# Redesigning a nanobody against ferrous iron transport protein A

The target is ferrous iron transport protein A from Bacteria, a small protein associated with iron uptake. The chain shown may be one domain of it.

Target sequence: MTLDKAKRGQLIEILNIPDSSIRAQAIRLGICEGARLICAEKLPAGPIVLQNKMQEVAIGRRLAETIEVKAV

The binder is a nanobody, a single antibody domain that reaches its target mainly through three variable loops. Every mutation below falls in the second loop (CDR2) or the third (CDR3). Residues are numbered sequentially along each chain, not by an antibody scheme.

Starting binder sequence: QVQLVESGGGPVEAGGSLRLSCAASGRTSSTYDLAWFRQAPGKEREFLSVLYWSADITSIADSVKGRFTMSRDPAKITVYLQMNGLKPEDTAVYYCAAWPSDSSGIVNDPKDYDDWGQGTQVTVSS

## The site

The site on the target combines greasy and polar surface. One helix supplies Ser21, Ile22, Gln25, Ala26, Arg28 and Leu29, with Asp19 in the loop before it. Strands add Leu43, Pro47, Val49, Glu56, Val57, Ala58 and Ile59. Gly60 lies in a loop, followed by the helical residues Arg61, Arg62, Leu63 and Thr66. A binder here therefore meets hydrophobic side chains, a neutral amide at Gln25, two neighboring arginines and exposed backbone.

Structures and outcomes alike were computed, by predicting each complex and judging its binding interface; nothing was measured. Whether any of these designs binds in reality is unknown. The starting binder could not be placed on the target with confidence, so its contacts cannot be read. It served as the first current lead.

## Step 1: Y52F + S59Q + G105E

This step changed two CDR2 residues, Tyr52 to phenylalanine and Ser59 to glutamine, and one CDR3 residue, Gly105 to glutamate. Together they brought a predicted loss, and the current lead stayed as it was. Y52F removed a hydroxyl, S59Q lengthened a polar side chain, and G105E put a bulky negative charge where there had been no side chain. The pose was too uncertain to show which of these mattered.

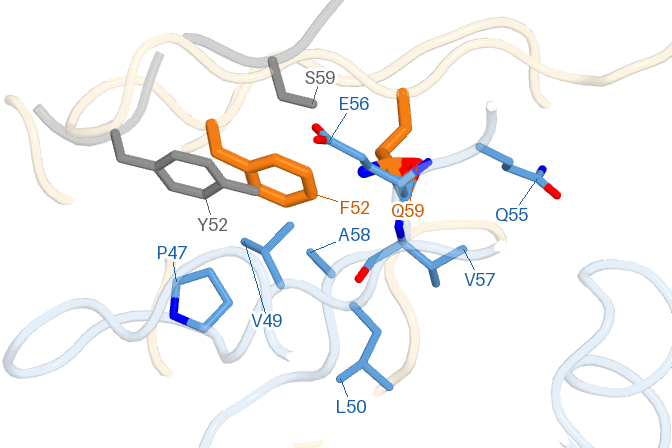
Close-up of Y52F + S59Q, with the old side chains gray, the new ones orange and the target's residues blue, among them Pro47, Val49, Glu56 and Ala58. Here and below, any dashes link polar atoms that lie close in one sampled model; the text follows the consensus of the predictions, so the two can differ.

## Step 2: G105Q

Here Gly105, in CDR3, became glutamine, a long side chain that is polar but uncharged. The result was a predicted loss, and the mutation was dropped. No reliable contacts were available before or after. Since glutamine carries no charge, its size is a more likely problem than charge, though that is only an inference.

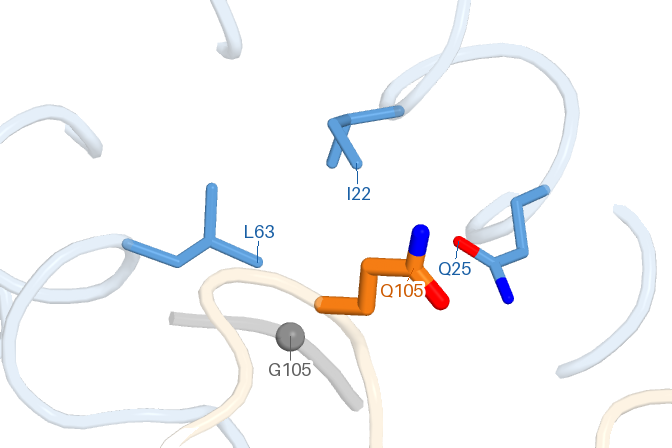
Close-up of G105Q, with the target's Ile22, Gln25 and Leu63 drawn.

## Step 3: Y52W

Tyr52 in CDR2 was replaced by tryptophan, which is larger, still aromatic, and without tyrosine's hydroxyl. This was a predicted loss, so Tyr52 remained in the current lead. Keeping an aromatic ring was evidently not enough in the model. The added bulk or the missing hydroxyl may have counted against it, but with no dependable pose the contacts cannot decide.

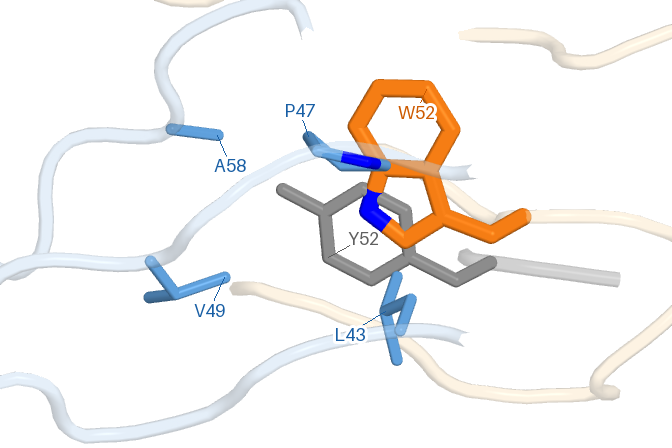
Close-up of Y52W, with the target's Leu43, Pro47, Val49 and Ala58 drawn.

## Step 4: D109G

Asp109, in CDR3, was changed to glycine, which removed both its negative charge and its whole side chain. The change gave a predicted loss and was not kept. A likely reason is that glycine has no side chain with which to make a polar contact. The uncertain pose offered no contact to confirm this.

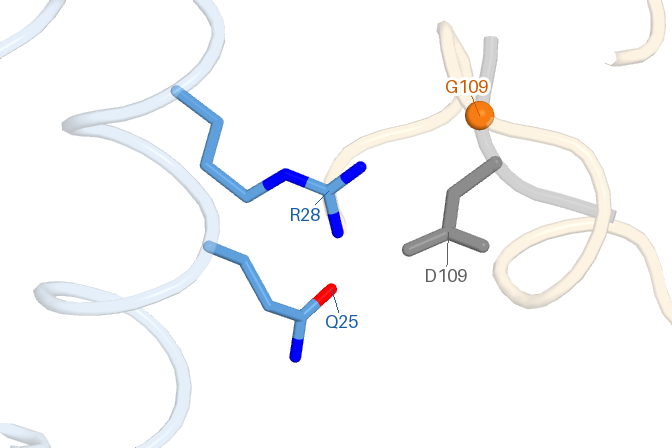
Close-up of D109G, with the target's Gln25 and Arg28 drawn.

## Step 5: Y52F + S103G + S104V

Three mutations were combined: Tyr52 in CDR2 became phenylalanine, while in CDR3 Ser103 became glycine and Ser104 became valine. The set met a predicted loss, leaving the current lead unchanged. All three removed a hydroxyl, so the binder gave up polar groups at each position. That may have contributed, but the trio cannot be separated, and no trustworthy contacts were seen on either side of the change.

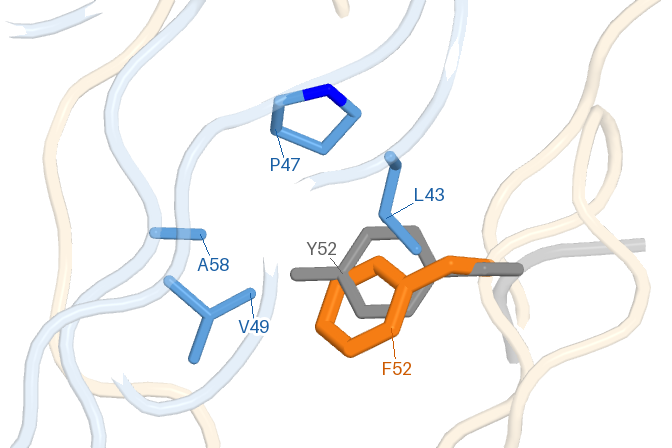
Close-up of Y52F, with the target's Leu43, Pro47, Val49 and Ala58 drawn.

## Step 6: I57V + S103R + D109G

Ile57 in CDR2 was trimmed to valine, and in CDR3 Ser103 became arginine and Asp109 became glycine. The combination produced a predicted loss and went no further. D109G had already done poorly alone, so it may have weighed on this set too. The parts played by the slightly smaller Val57 and the positively charged Arg103 remain unknown, because the pose was again unreliable.

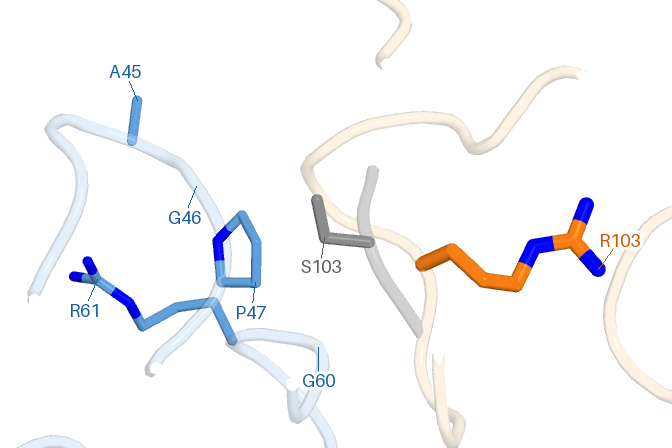
Close-up of S103R, with the target's Ala45, Gly46, Pro47, Gly60 and Arg61 drawn.

## Step 7: S101G + S103R + N108D

All three mutations were in CDR3: Ser101 to glycine, Ser103 to arginine, and Asn108 to aspartate. The prediction showed essentially no change, and the current lead was retained. One mutation may have offset another, or none may have mattered much. Neither version could be placed confidently, so the contacts do not explain the result. Arg103 had now appeared in two sets with different outcomes, which leaves its own effect open.

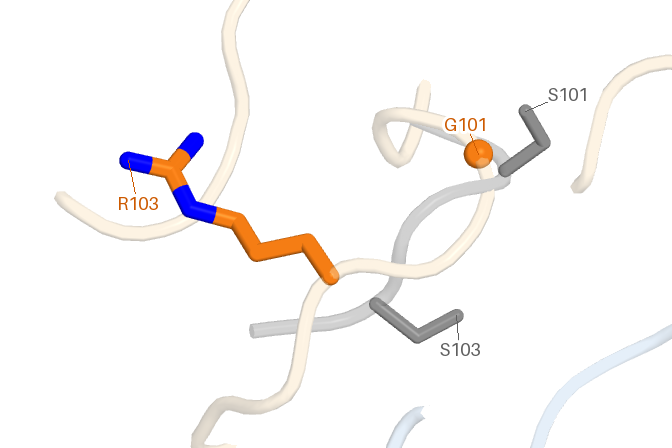
Close-up of S101G + S103R, with the old binder laid onto the new pose and no target residue close enough to be drawn.

## Step 8: G105N

Gly105 was replaced by asparagine, a shorter polar side chain than the glutamine tried earlier. This too was a predicted loss, and glycine stayed. The contacts were again unreadable. The result fits the idea that this position tolerates added side-chain bulk poorly, even when the addition is modest and uncharged.

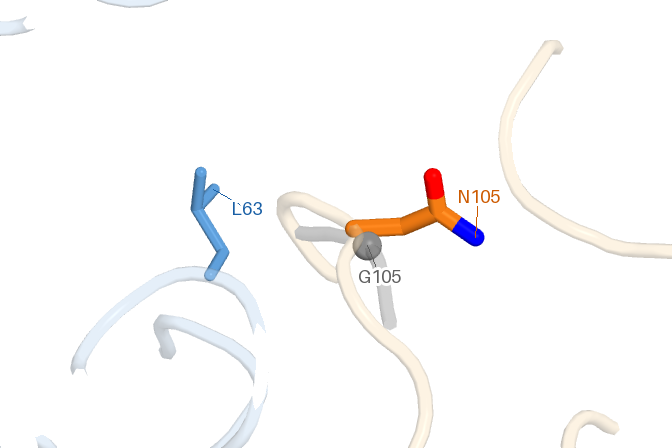
Close-up of G105N, with the target's Leu63 drawn.

## Step 9: S104Y

Ser104, in CDR3, became tyrosine, exchanging a small polar side chain for a large aromatic one that keeps a hydroxyl. It delivered a predicted gain and became the current lead. The pose was now clear enough to read. Tyr104 formed a hydrogen bond to the target's Asp19 and packed against its Ile22, Arg62 and Leu63. Tyrosine probably suits this spot because it offers both a broad greasy ring and a polar group.

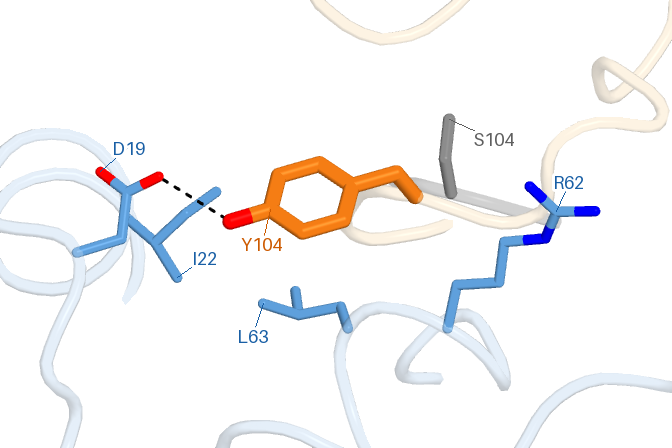
Close-up of S104Y, with the target's Asp19, Ile22, Arg62 and Leu63 drawn.

## Step 10: D109S

In this step Asp109 became serine, which is smaller and uncharged but still polar. The outcome was a predicted gain, and Ser109 was carried forward. Asp109 had both hydrogen-bonded to the target's Gln25 and packed against it; Ser109 kept the hydrogen bond but not the packing. Gln25 is neutral, so a full negative charge was probably unnecessary there. Unlike the glycine tried before, serine still has a polar side chain.

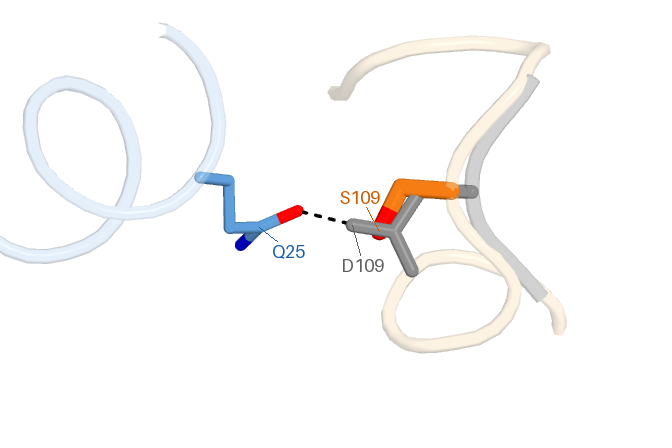
Close-up of D109S, with the target's Gln25 drawn.

## Step 11: Y104W

Tyr104 was changed to tryptophan, a larger aromatic residue without the hydroxyl. The change caused a large predicted loss, and tyrosine was kept. Before it, Tyr104 bonded to the target's Asp19 and lay against Ile22, Arg62 and Leu63. Afterward the binder could no longer be placed confidently, so no replacement contacts can be named. Tryptophan's extra size, its missing hydroxyl or both may be to blame.

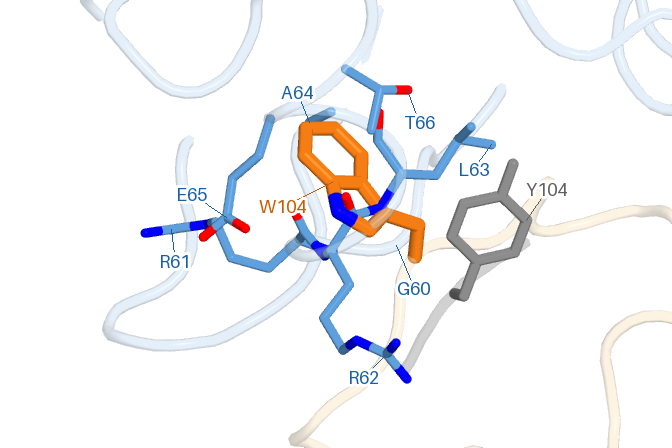
Close-up of Y104W, with the variant laid onto the earlier design's pose and the target's Gly60, Arg61, Arg62 and Leu63 among the residues drawn.

## Step 12: N108Q

Asn108, in CDR3, became glutamine, which has the same amide group on a longer side chain. This was a predicted gain, and Gln108 joined the current lead. Asn108 had packed against the target's Leu29 and Val57 and hydrogen-bonded to the backbone of Glu56 and Ala58. Gln108 kept the packing and the bond to Ala58 but lost the one to Glu56. The listed contacts therefore do not explain the improvement.

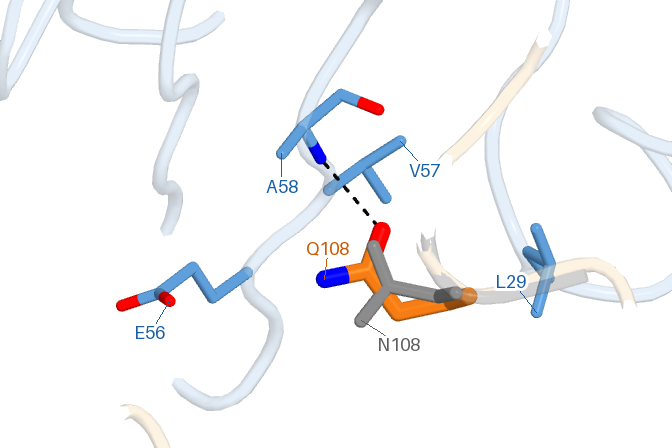
Close-up of N108Q, with the target's Leu29, Glu56, Val57 and Ala58 drawn.

## Step 13: D112N

Asp112, toward the end of CDR3, was changed to asparagine, which is nearly the same size but neutral. A predicted gain followed, and Asn112 was carried forward. Asp112 had made only slight contact with the target's Ile22 and Gln25, whereas Asn112 formed a hydrogen bond to Gln25. The binder's Ile106 also came to pack against Gln25. An uncharged partner probably suits this neutral amide better.

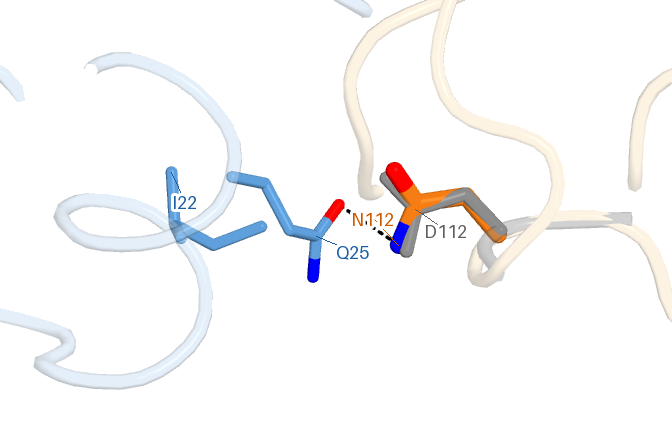
Close-up of D112N, with the target's Ile22 and Gln25 drawn.

## Step 14: G105V

Gly105 was tested again, this time as valine, a branched greasy side chain. The mutation led to a large predicted loss and was rejected. The backbone hydrogen bond between position 105 and the target's Gly60 survived, but its surroundings changed. Ser103 lost its backbone hydrogen bonds with the target's Arg61 and Arg62, and Val107 no longer packed against Pro47. Gln108 gained a bond to the backbone of Glu56, which evidently did not compensate. The added bulk probably disturbed the loop.

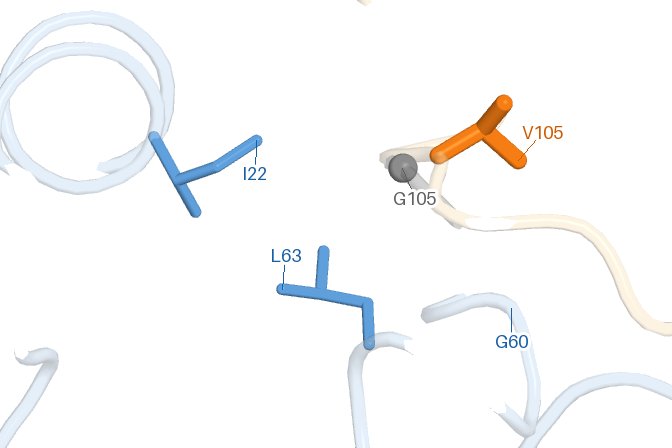
Close-up of G105V, with the target's Ile22, Gly60 and Leu63 drawn.

## Step 15: D102E

Asp102, in CDR3, became glutamate, which has the same charge on a longer side chain. It was a predicted loss, and aspartate stayed. Asp102 had touched the target's Arg62 only lightly; Glu102 made similarly slight contact with Arg62 and Ala45. Meanwhile the binder's Tyr52 began packing against Val49 and Ala58. Those additions would not suggest a worse design, so the contacts leave this result unexplained.

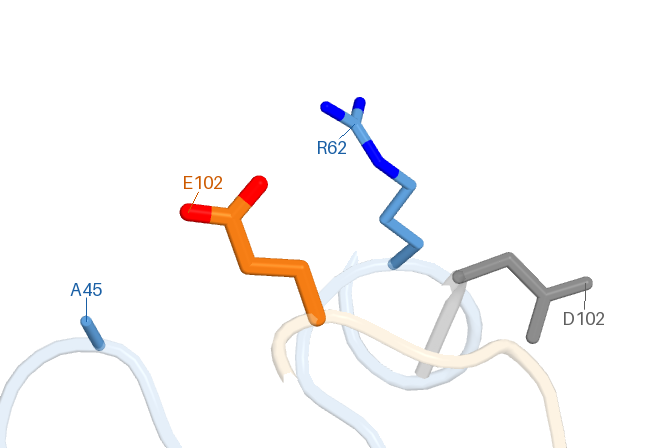
Close-up of D102E, with the old binder laid onto the new pose and the target's Ala45 and Arg62 drawn.

## Step 16: S54D + W99F + N112P

This set changed Ser54 in CDR2 to aspartate, and in CDR3 Trp99 to phenylalanine and Asn112 to proline. Collectively they gave a predicted gain, and all three entered the current lead. Position 54 had no steady target contact before or after. Trp99 had only grazed the target's Pro47 and Gly60, while the smaller Phe99 packed against Gly60. Pro112 gave up Asn112's hydrogen bond to Gln25, keeping slight contact. Elsewhere, Ser103 gained packing against Arg62 and Ile106 lost its packing against Ile22. The better fit of Phe99 may have helped, but no single mutation can be credited.

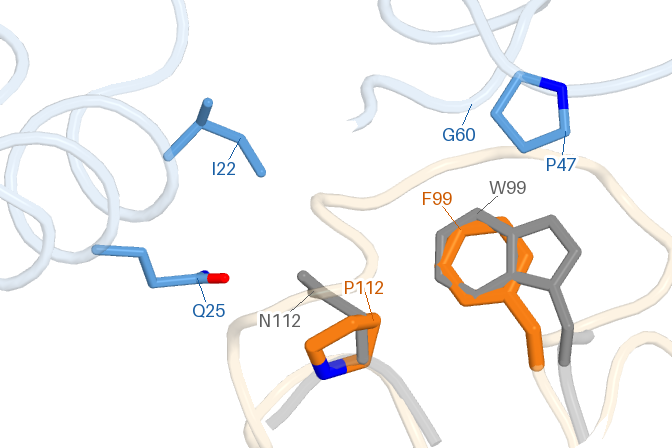
Close-up of W99F + N112P, with the target's Ile22, Gln25, Pro47 and Gly60 drawn.

## The best design

The design from Step 16 was the best overall. It carried S54D, W99F, S104Y, N108Q, D109S and D112P relative to the start, a large predicted gain in total, and its predicted interface was confident.

Final binder sequence: QVQLVESGGGPVEAGGSLRLSCAASGRTSSTYDLAWFRQAPGKEREFLSVLYWDADITSIADSVKGRFTMSRDPAKITVYLQMNGLKPEDTAVYYCAAFPSDSYGIVQSPKPYDDWGQGTQVTVSS

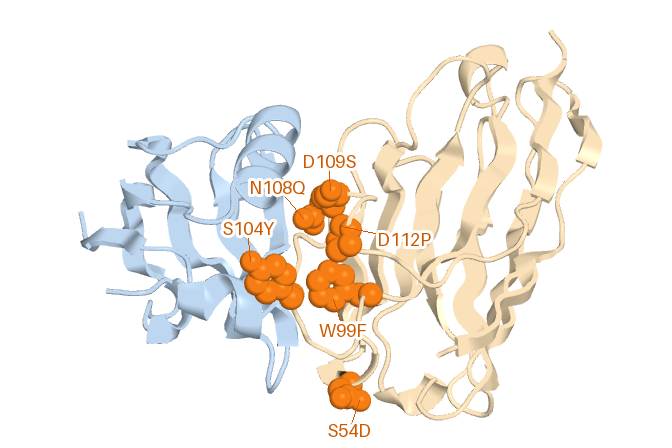
The whole final complex, with the target pale blue, the binder pale orange and the side chains that differ from the start shown as orange spheres.

## What this target wants from a binder

The predictions favor a binder that works mainly through CDR3, with support from CDR2. Position 104 calls for tyrosine: a ring to cover the target's Ile22, Arg62 and Leu63, plus a polar group for Asp19. Tryptophan was a poor substitute.

Position 105 favors glycine. Glutamine, asparagine and valine each did worse alone, as did glutamate within a set. In the final model, Gly105 shares a backbone hydrogen bond with the target's Gly60, and neighboring Ser103 makes similar bonds with Arg61, Arg62 and Leu63. Side chains at 103 were never tested alone, so no preference there is secure.

Near the target's Gln25, small or neutral residues look best. Serine at 109 improved on aspartate, while glycine did worse in the original background. At 112, asparagine improved on aspartate; proline was part of a better set, but its own share is unknown. At 108, glutamine is favored, reaching the backbone of Ala58 and packing against Leu29 and Val57.

Greasy contacts complete the CDR3 surface. Ile106 covers the target's Gln25, Ala26 and Ile59, and Val107 meets Pro47 and Ala58. Neither was varied, so they are sensible to keep rather than proven best. Phenylalanine at 99 is promising but was tested only in company.

In CDR2, Tyr52 packs against the target's Leu43 and Pro47 and is worth keeping: tryptophan did worse alone, and phenylalanine did worse in two sets. Ser59 hydrogen-bonds to Glu56, and its one replacement was never isolated.

The main things to avoid are any side chain at 105, tryptophan at 104, and lengthening Asp102 to glutamate, although the contacts do not explain that last loss.